The starting design is a nanobody modelled against a VOC family protein from an Actinomycetes bacterium, with its CDR1 loop lying along a strand of the target.

Target sequence: MKLSTTQVWVRDQEEALSFWIDKVGFEVKEDVTIAELGNFRWLTVGPKGDDGTTIVLMAVPGQPVMDDATKSAVESLVAKGFATGLFFTTDDAQGEYDRLSAAGVEVLDKPMQQPYGLDFGFRDPSGNHYRVAQRSPIT

Starting design: QVQLVESGGGLVQVGGSLRLSCVVSGSVTVIKRMGWYRQAPGKRREMVADIRRSGKTEYAGSVKGRFTISRDNAKKTSYLQMNNVKPEDTGVYYCRLESILDYWGQGTQVTVSS

Modelled complex:
């Protein structure tokens, strides 16, 4: 068993797609609409040229999958940044921070030394929180 | 709805060449992974070749060096170039699109004659 896809909830799939492609610099990996599932759009993104694990940009479903109360609760948690976030690694955390900041991404902090390496956070338009880390060598 | 249509099958002589095509249509705009499988009479369906959107390929050992898979992302099409065909290459060739759902074409017959 291998992890092939991770999921984030997004408030709008086109908004999220524009963010990941135009600001983060990822590319579309899959875009399939499944009529049998009520026109569910399977939309995945990931780093350019990488065949590894992808992120599915998933709209919060309505009925019959979620009732209105459940859907609203999930949307509220996403907007507050309490949904599941993702952790990325890089060889150059300062470079990634500078690039994302210049692109207008909401960066949460300047790169800061942690026990596990240099890291920073950013948010997407839906409110999800992400961490990017440059690993320190173990000494 | 997603549809896969294979074409280019037929009769080919031992040592000859054949090119199969698979066109994907319907509610698919970006395809991660496309594959070709084959089934000989009385045998299980087996993988022949696989290509990712990056262009990375994988082949069954029995066809490596003789078959080449390629894709045209703009046309949503995969191609299987079959060179130096052998009698054991005879079978029905199926296009596969691997996504959250598994999509298959109806298949195209390839018959290798001596």

Numbering is sequential along each chain, with no antibody scheme applied. In CDR1, S27 pairs its backbone with target T33, and T29 and V30 pair theirs with target D31. In CDR2, R52 and S54 meet target D51. In CDR3, S99 hydrogen-bonds to target E30, while I100 and L101 rest on target W42 and I34, respectively. All structures and binding effects described here, however plausible, are computed rather than measured.

Under R52K, predicted affinity for the target holds about steady. Lysine lies against target D51 as arginine does, keeping a positive charge beside the carboxylate. Binder K56 gains a salt bridge to D51 without evident benefit, and the starting design remains the parent sequence.

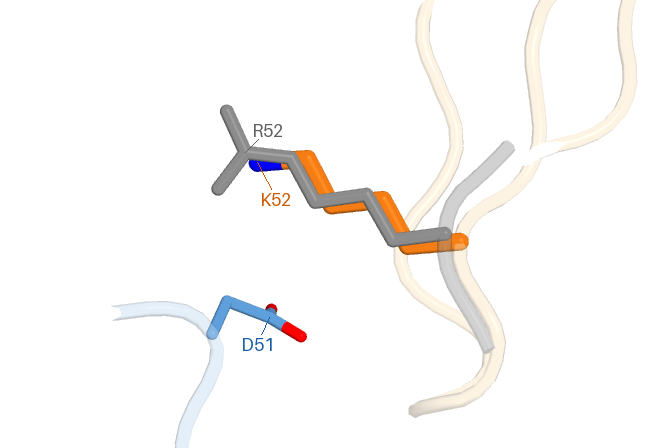
R52K beside target D51, with the old side chain in gray, the new one in orange and the target in blue. In every panel, a dashed line is a polar contact in that particular model; the discussion ignores those that don't recur across predictions.

For I100Y, the result is improved binding in the model. Isoleucine contacts target W42, whereas tyrosine also reaches I34, L37 and F40. The larger aromatic ring probably covers this hydrophobic patch more fully. This mutant becomes the parent sequence.

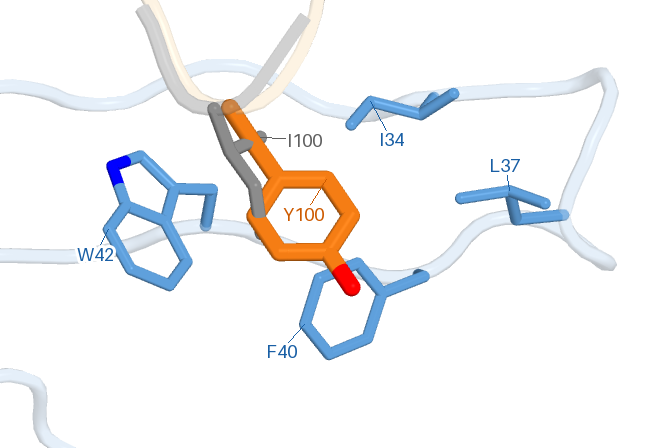
I100Y among target I34, L37, F40 and W42.

S99N + Y100T + Y103S is flagged for a large predicted loss of affinity. The mutant cannot be placed reliably on the target, so its contacts are unknown. Threonine is probably too small to span the patch under binder Y100, but the other changes also replace the hydrogen-bond partner of target E30 and a ring that grazes target V32 and I34.

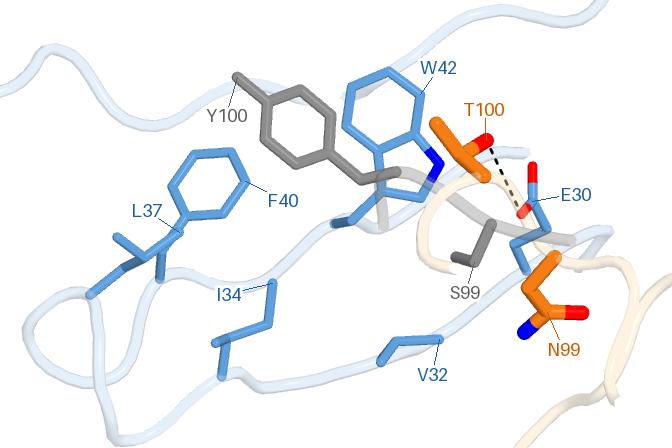
Y100T and S99N with target E30, V32, I34, L37, F40 and W42.

Under V28F + V30K + Y103M, computed affinity falls sharply. No dependable binding geometry emerges. In the parent sequence, binder V28 rests on target V32, and binder V30 fits against the target strand from V28 to D31. A bulky ring and a long charged side chain may crowd this close pairing, although their effects cannot be separated from that of Y103M.

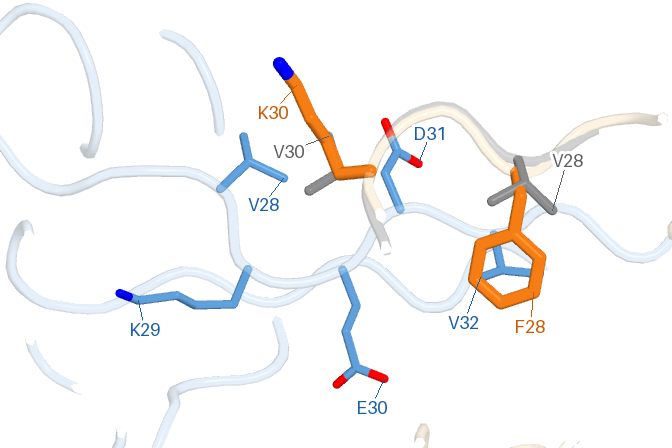
V30K and V28F along target residues V28 to V32.

The predicted outcome of S27Q + S99D is much poorer binding. The model leaves the position of this mutant uncertain. Aspartate would put a negative charge where binder S99 hydrogen-bonds to target E30, making repulsion a reasonable explanation. Glutamine also adds bulk where the binder backbone pairs with target T33.

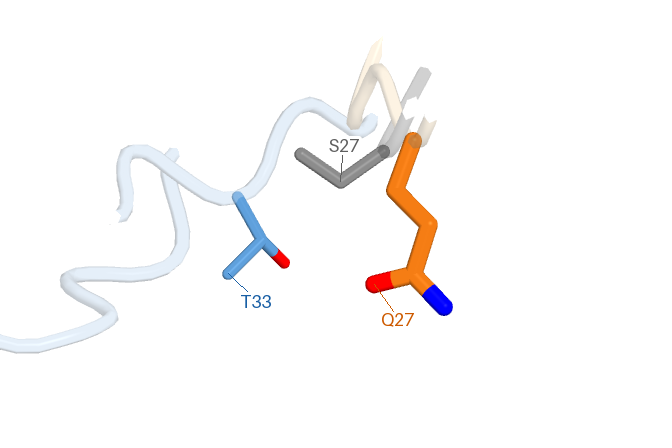
S27Q near target T33, with the mutant laid onto the pose of the parent sequence.

With T29S + S54F + Y100T, the prediction signals a large affinity loss. No well-defined complex is obtained. Phenylalanine lacks the hydroxyl that binder S54 offers target D51, and threonine gives up the ring covering the hydrophobic patch. Either could matter, as could the milder T29S beside target D31.

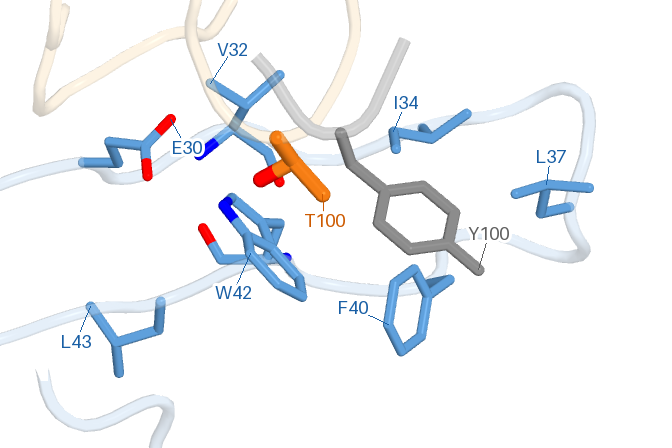
Y100T laid onto the pose of the parent sequence, near target residues including I34, L37, F40 and W42.

Under K32L + R53Y + Y100F, modelled affinity drops steeply, and the binder has no trustworthy placement. K32L removes a positive charge next to target E30, and R53Y removes another at the fringe of target V28 and K29, which may suit this acidic site poorly. Phenylalanine keeps the ring at binder position 100, and the accompanying changes leave the value of the tyrosine hydroxyl unresolved.

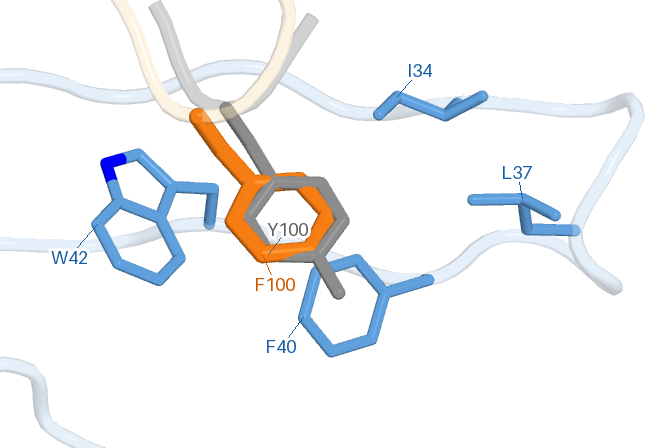
Y100F with target I34, L37, F40 and W42.

The net effect of S27G + R52K is better predicted binding. Glycine keeps the backbone hydrogen bond to target T33 but gives up serine's packing there, and lysine stays against target D51. Binder T29 loses some hydrogen bonding to target D31, and binder V30 loses contact with target K29, so the contacts do not explain the gain. The earlier neutral result for R52K points toward glycine, though S27G is not tested alone. Both changes enter the parent sequence.

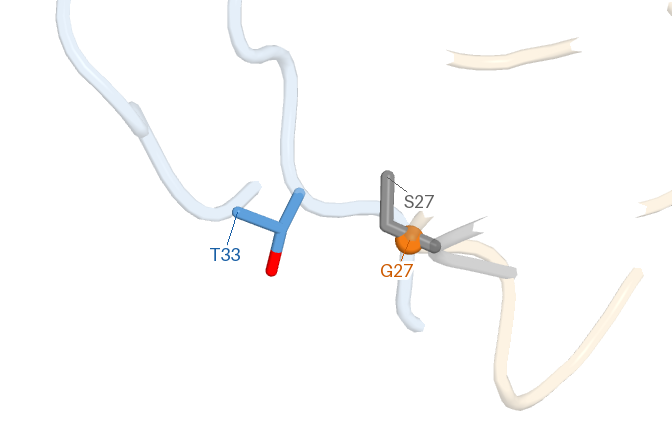
S27G beside target T33.

I31R + S99N registers a large computed loss of affinity. The binder adopts a different pose, in which arginine sits close to the like charge of target K29, a residue that isoleucine only brushes. Asparagine touches target E30 without serine's hydrogen bond. Repulsion and the missing bond may both contribute.

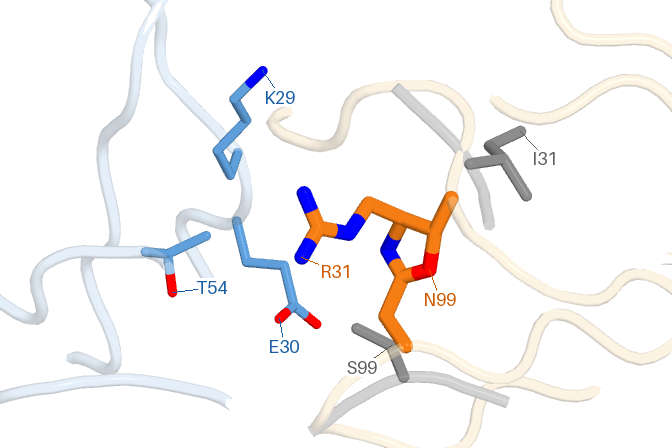
S99N and I31R near target K29, E30 and T54, with the earlier binder laid onto the new pose.

Under M34L + K56R + S99T, predicted affinity rises. Threonine preserves the hydrogen bond to target E30 and adds contact with target V32, plausibly through its extra methyl group. Binder position 34 has no stable target contact before or after, and position 56 stays at the margin of target D51. Elsewhere, binder V30 regains target K29, while target E36 gains packing from L101 and a hydrogen bond from Y103. S99T offers the most direct explanation but is not isolated, and all three changes are carried forward.

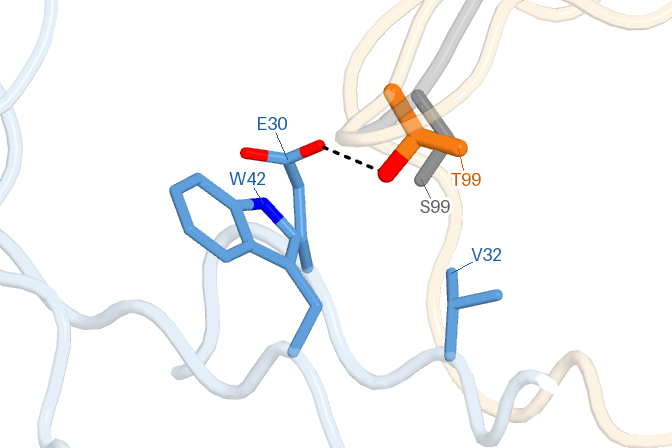
S99T with target E30, V32 and W42.

On balance, T29D + V30A + R56T leaves modelled binding about the same. Binder positions 29 and 30 keep their backbone bonds to target D31, although aspartate brings a like charge near it and alanine no longer reaches target K29. New hydrogen bonds, from binder T56 to target D51 and from binder R53 to the backbone of target V28, may offset these costs. The parent sequence is retained.

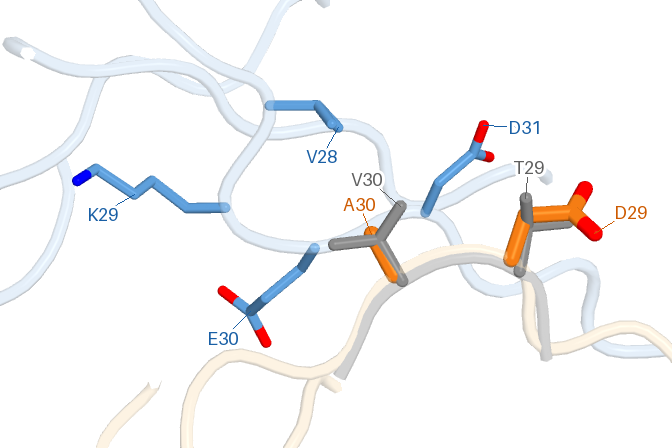
V30A and T29D along target V28, K29, E30 and D31.

I31K + S54Y + Y103K is flagged for a severe drop in expected affinity. The model finds no convincing arrangement for this mutant. The changes replace the side chains that hydrogen-bond to target D51 and E36, and lysine at binder position 31 could repel target K29, as proposed for arginine.

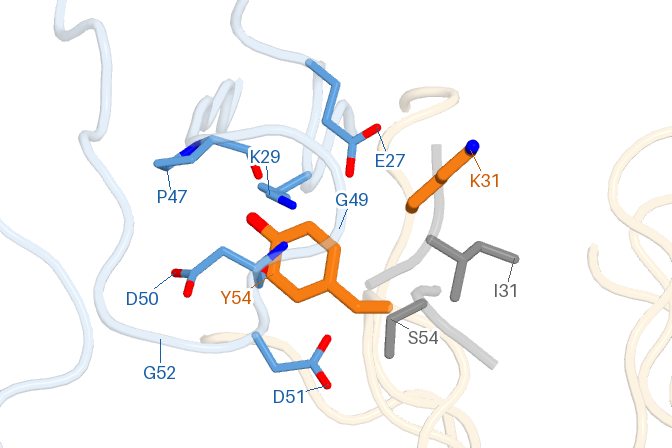
S54Y and I31K laid onto the pose of the parent sequence, near target residues including K29 and D51.

Under G27Y, computed affinity goes down. Tyrosine keeps the backbone bond to target T33 and adds packing against it, so the contacts alone do not account for the decline. Since serine also leans on T33, the backbone freedom of glycine may be worth more here than side-chain contact. Glycine stays.

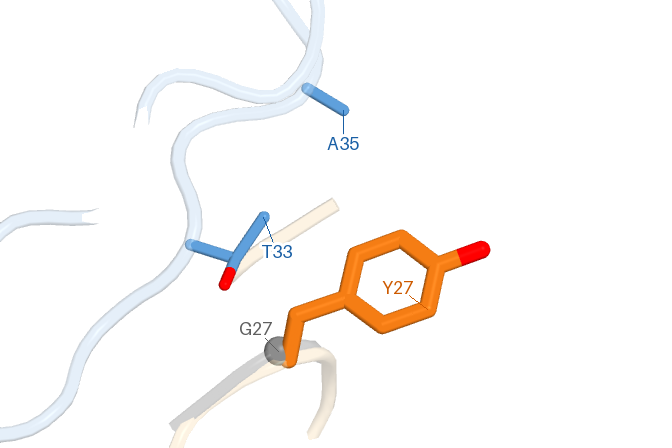
G27Y beside target T33 and A35.

For V30P + I31H, the result is far poorer predicted binding. The pose shifts, leaving proline without a lasting target contact and histidine against target K29 and E30. Proline has no amide hydrogen and probably disrupts the backbone pairing of binder V30 with target D31, although histidine may share responsibility.

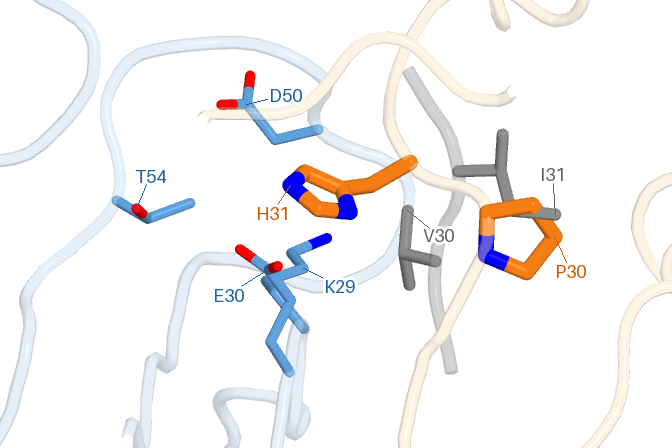
V30P and I31H near target K29, E30, D50 and T54, with the earlier binder laid onto the new pose.

With R56F, the prediction signals little effect on affinity. Phenylalanine, like arginine, only skims target D51, and binder V30 loses its contact with target K29. A positive charge at binder position 56 thus appears dispensable, and the change is not adopted.

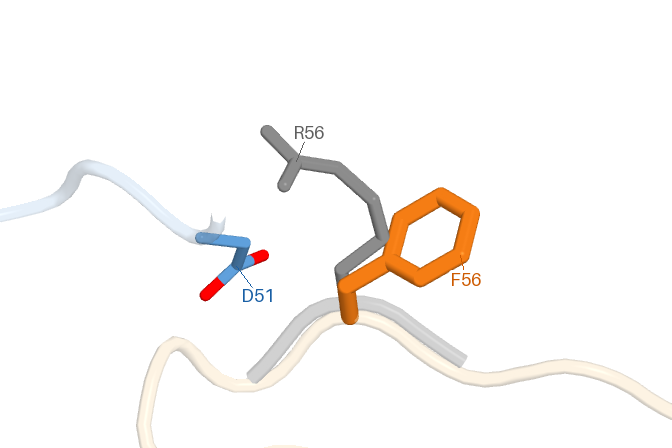
R56F beside target D51.

The best design carries S27G + M34L + R52K + K56R + S99T + I100Y. It is predicted to bind far better than the starting design, and its interface is modelled with confidence.

Final design: QVQLVESGGGLVQVGGSLRLSCVVSGGVTVIKRLGWYRQAPGKRREMVADIKRSGRTEYAGSVKGRFTISRDNAKKTSYLQMNNVKPEDTGVYYCRLETYLDYWGQGTQVTVSS

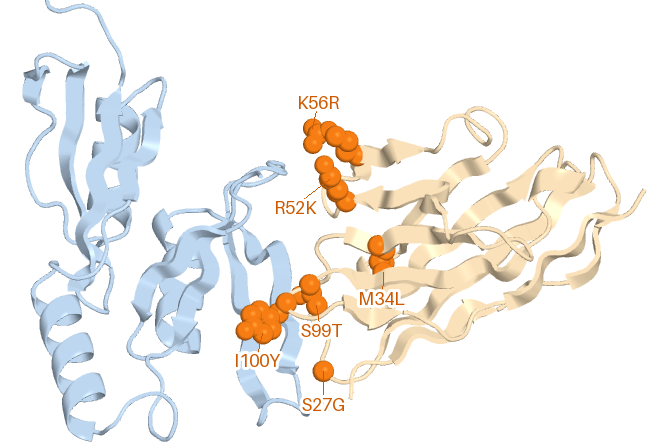
The whole final complex, with the target in pale blue, the binder in pale orange and the side chains that differ from the start as orange spheres.

Against this target, the predictions favor a CDR1 that pairs its backbone with the target strand: binder G27 with T33, T29 and V30 with D31, and K32 with K29. Glycine is preferred at binder position 27, with compact nonpolar side chains at 28 and 30 and lysine at 32 beside target E30. In CDR3, tyrosine at 100 has the clearest support, covering target I34, L37, F40 and W42 with L101 alongside. A small hydroxyl side chain at 99 suits target E30, and binder S54 and Y103 supply hydrogen bonds to target D51 and E36. Binder position 52 accepts lysine or arginine, and 56 appears tolerant.

The predictions disfavor tyrosine at binder position 27. On the weaker evidence of combined changes, they also argue against phenylalanine at 28, proline or lysine at 30, positive charge at 31, aromatic rings at 54, asparagine or aspartate at 99, and threonine at 100.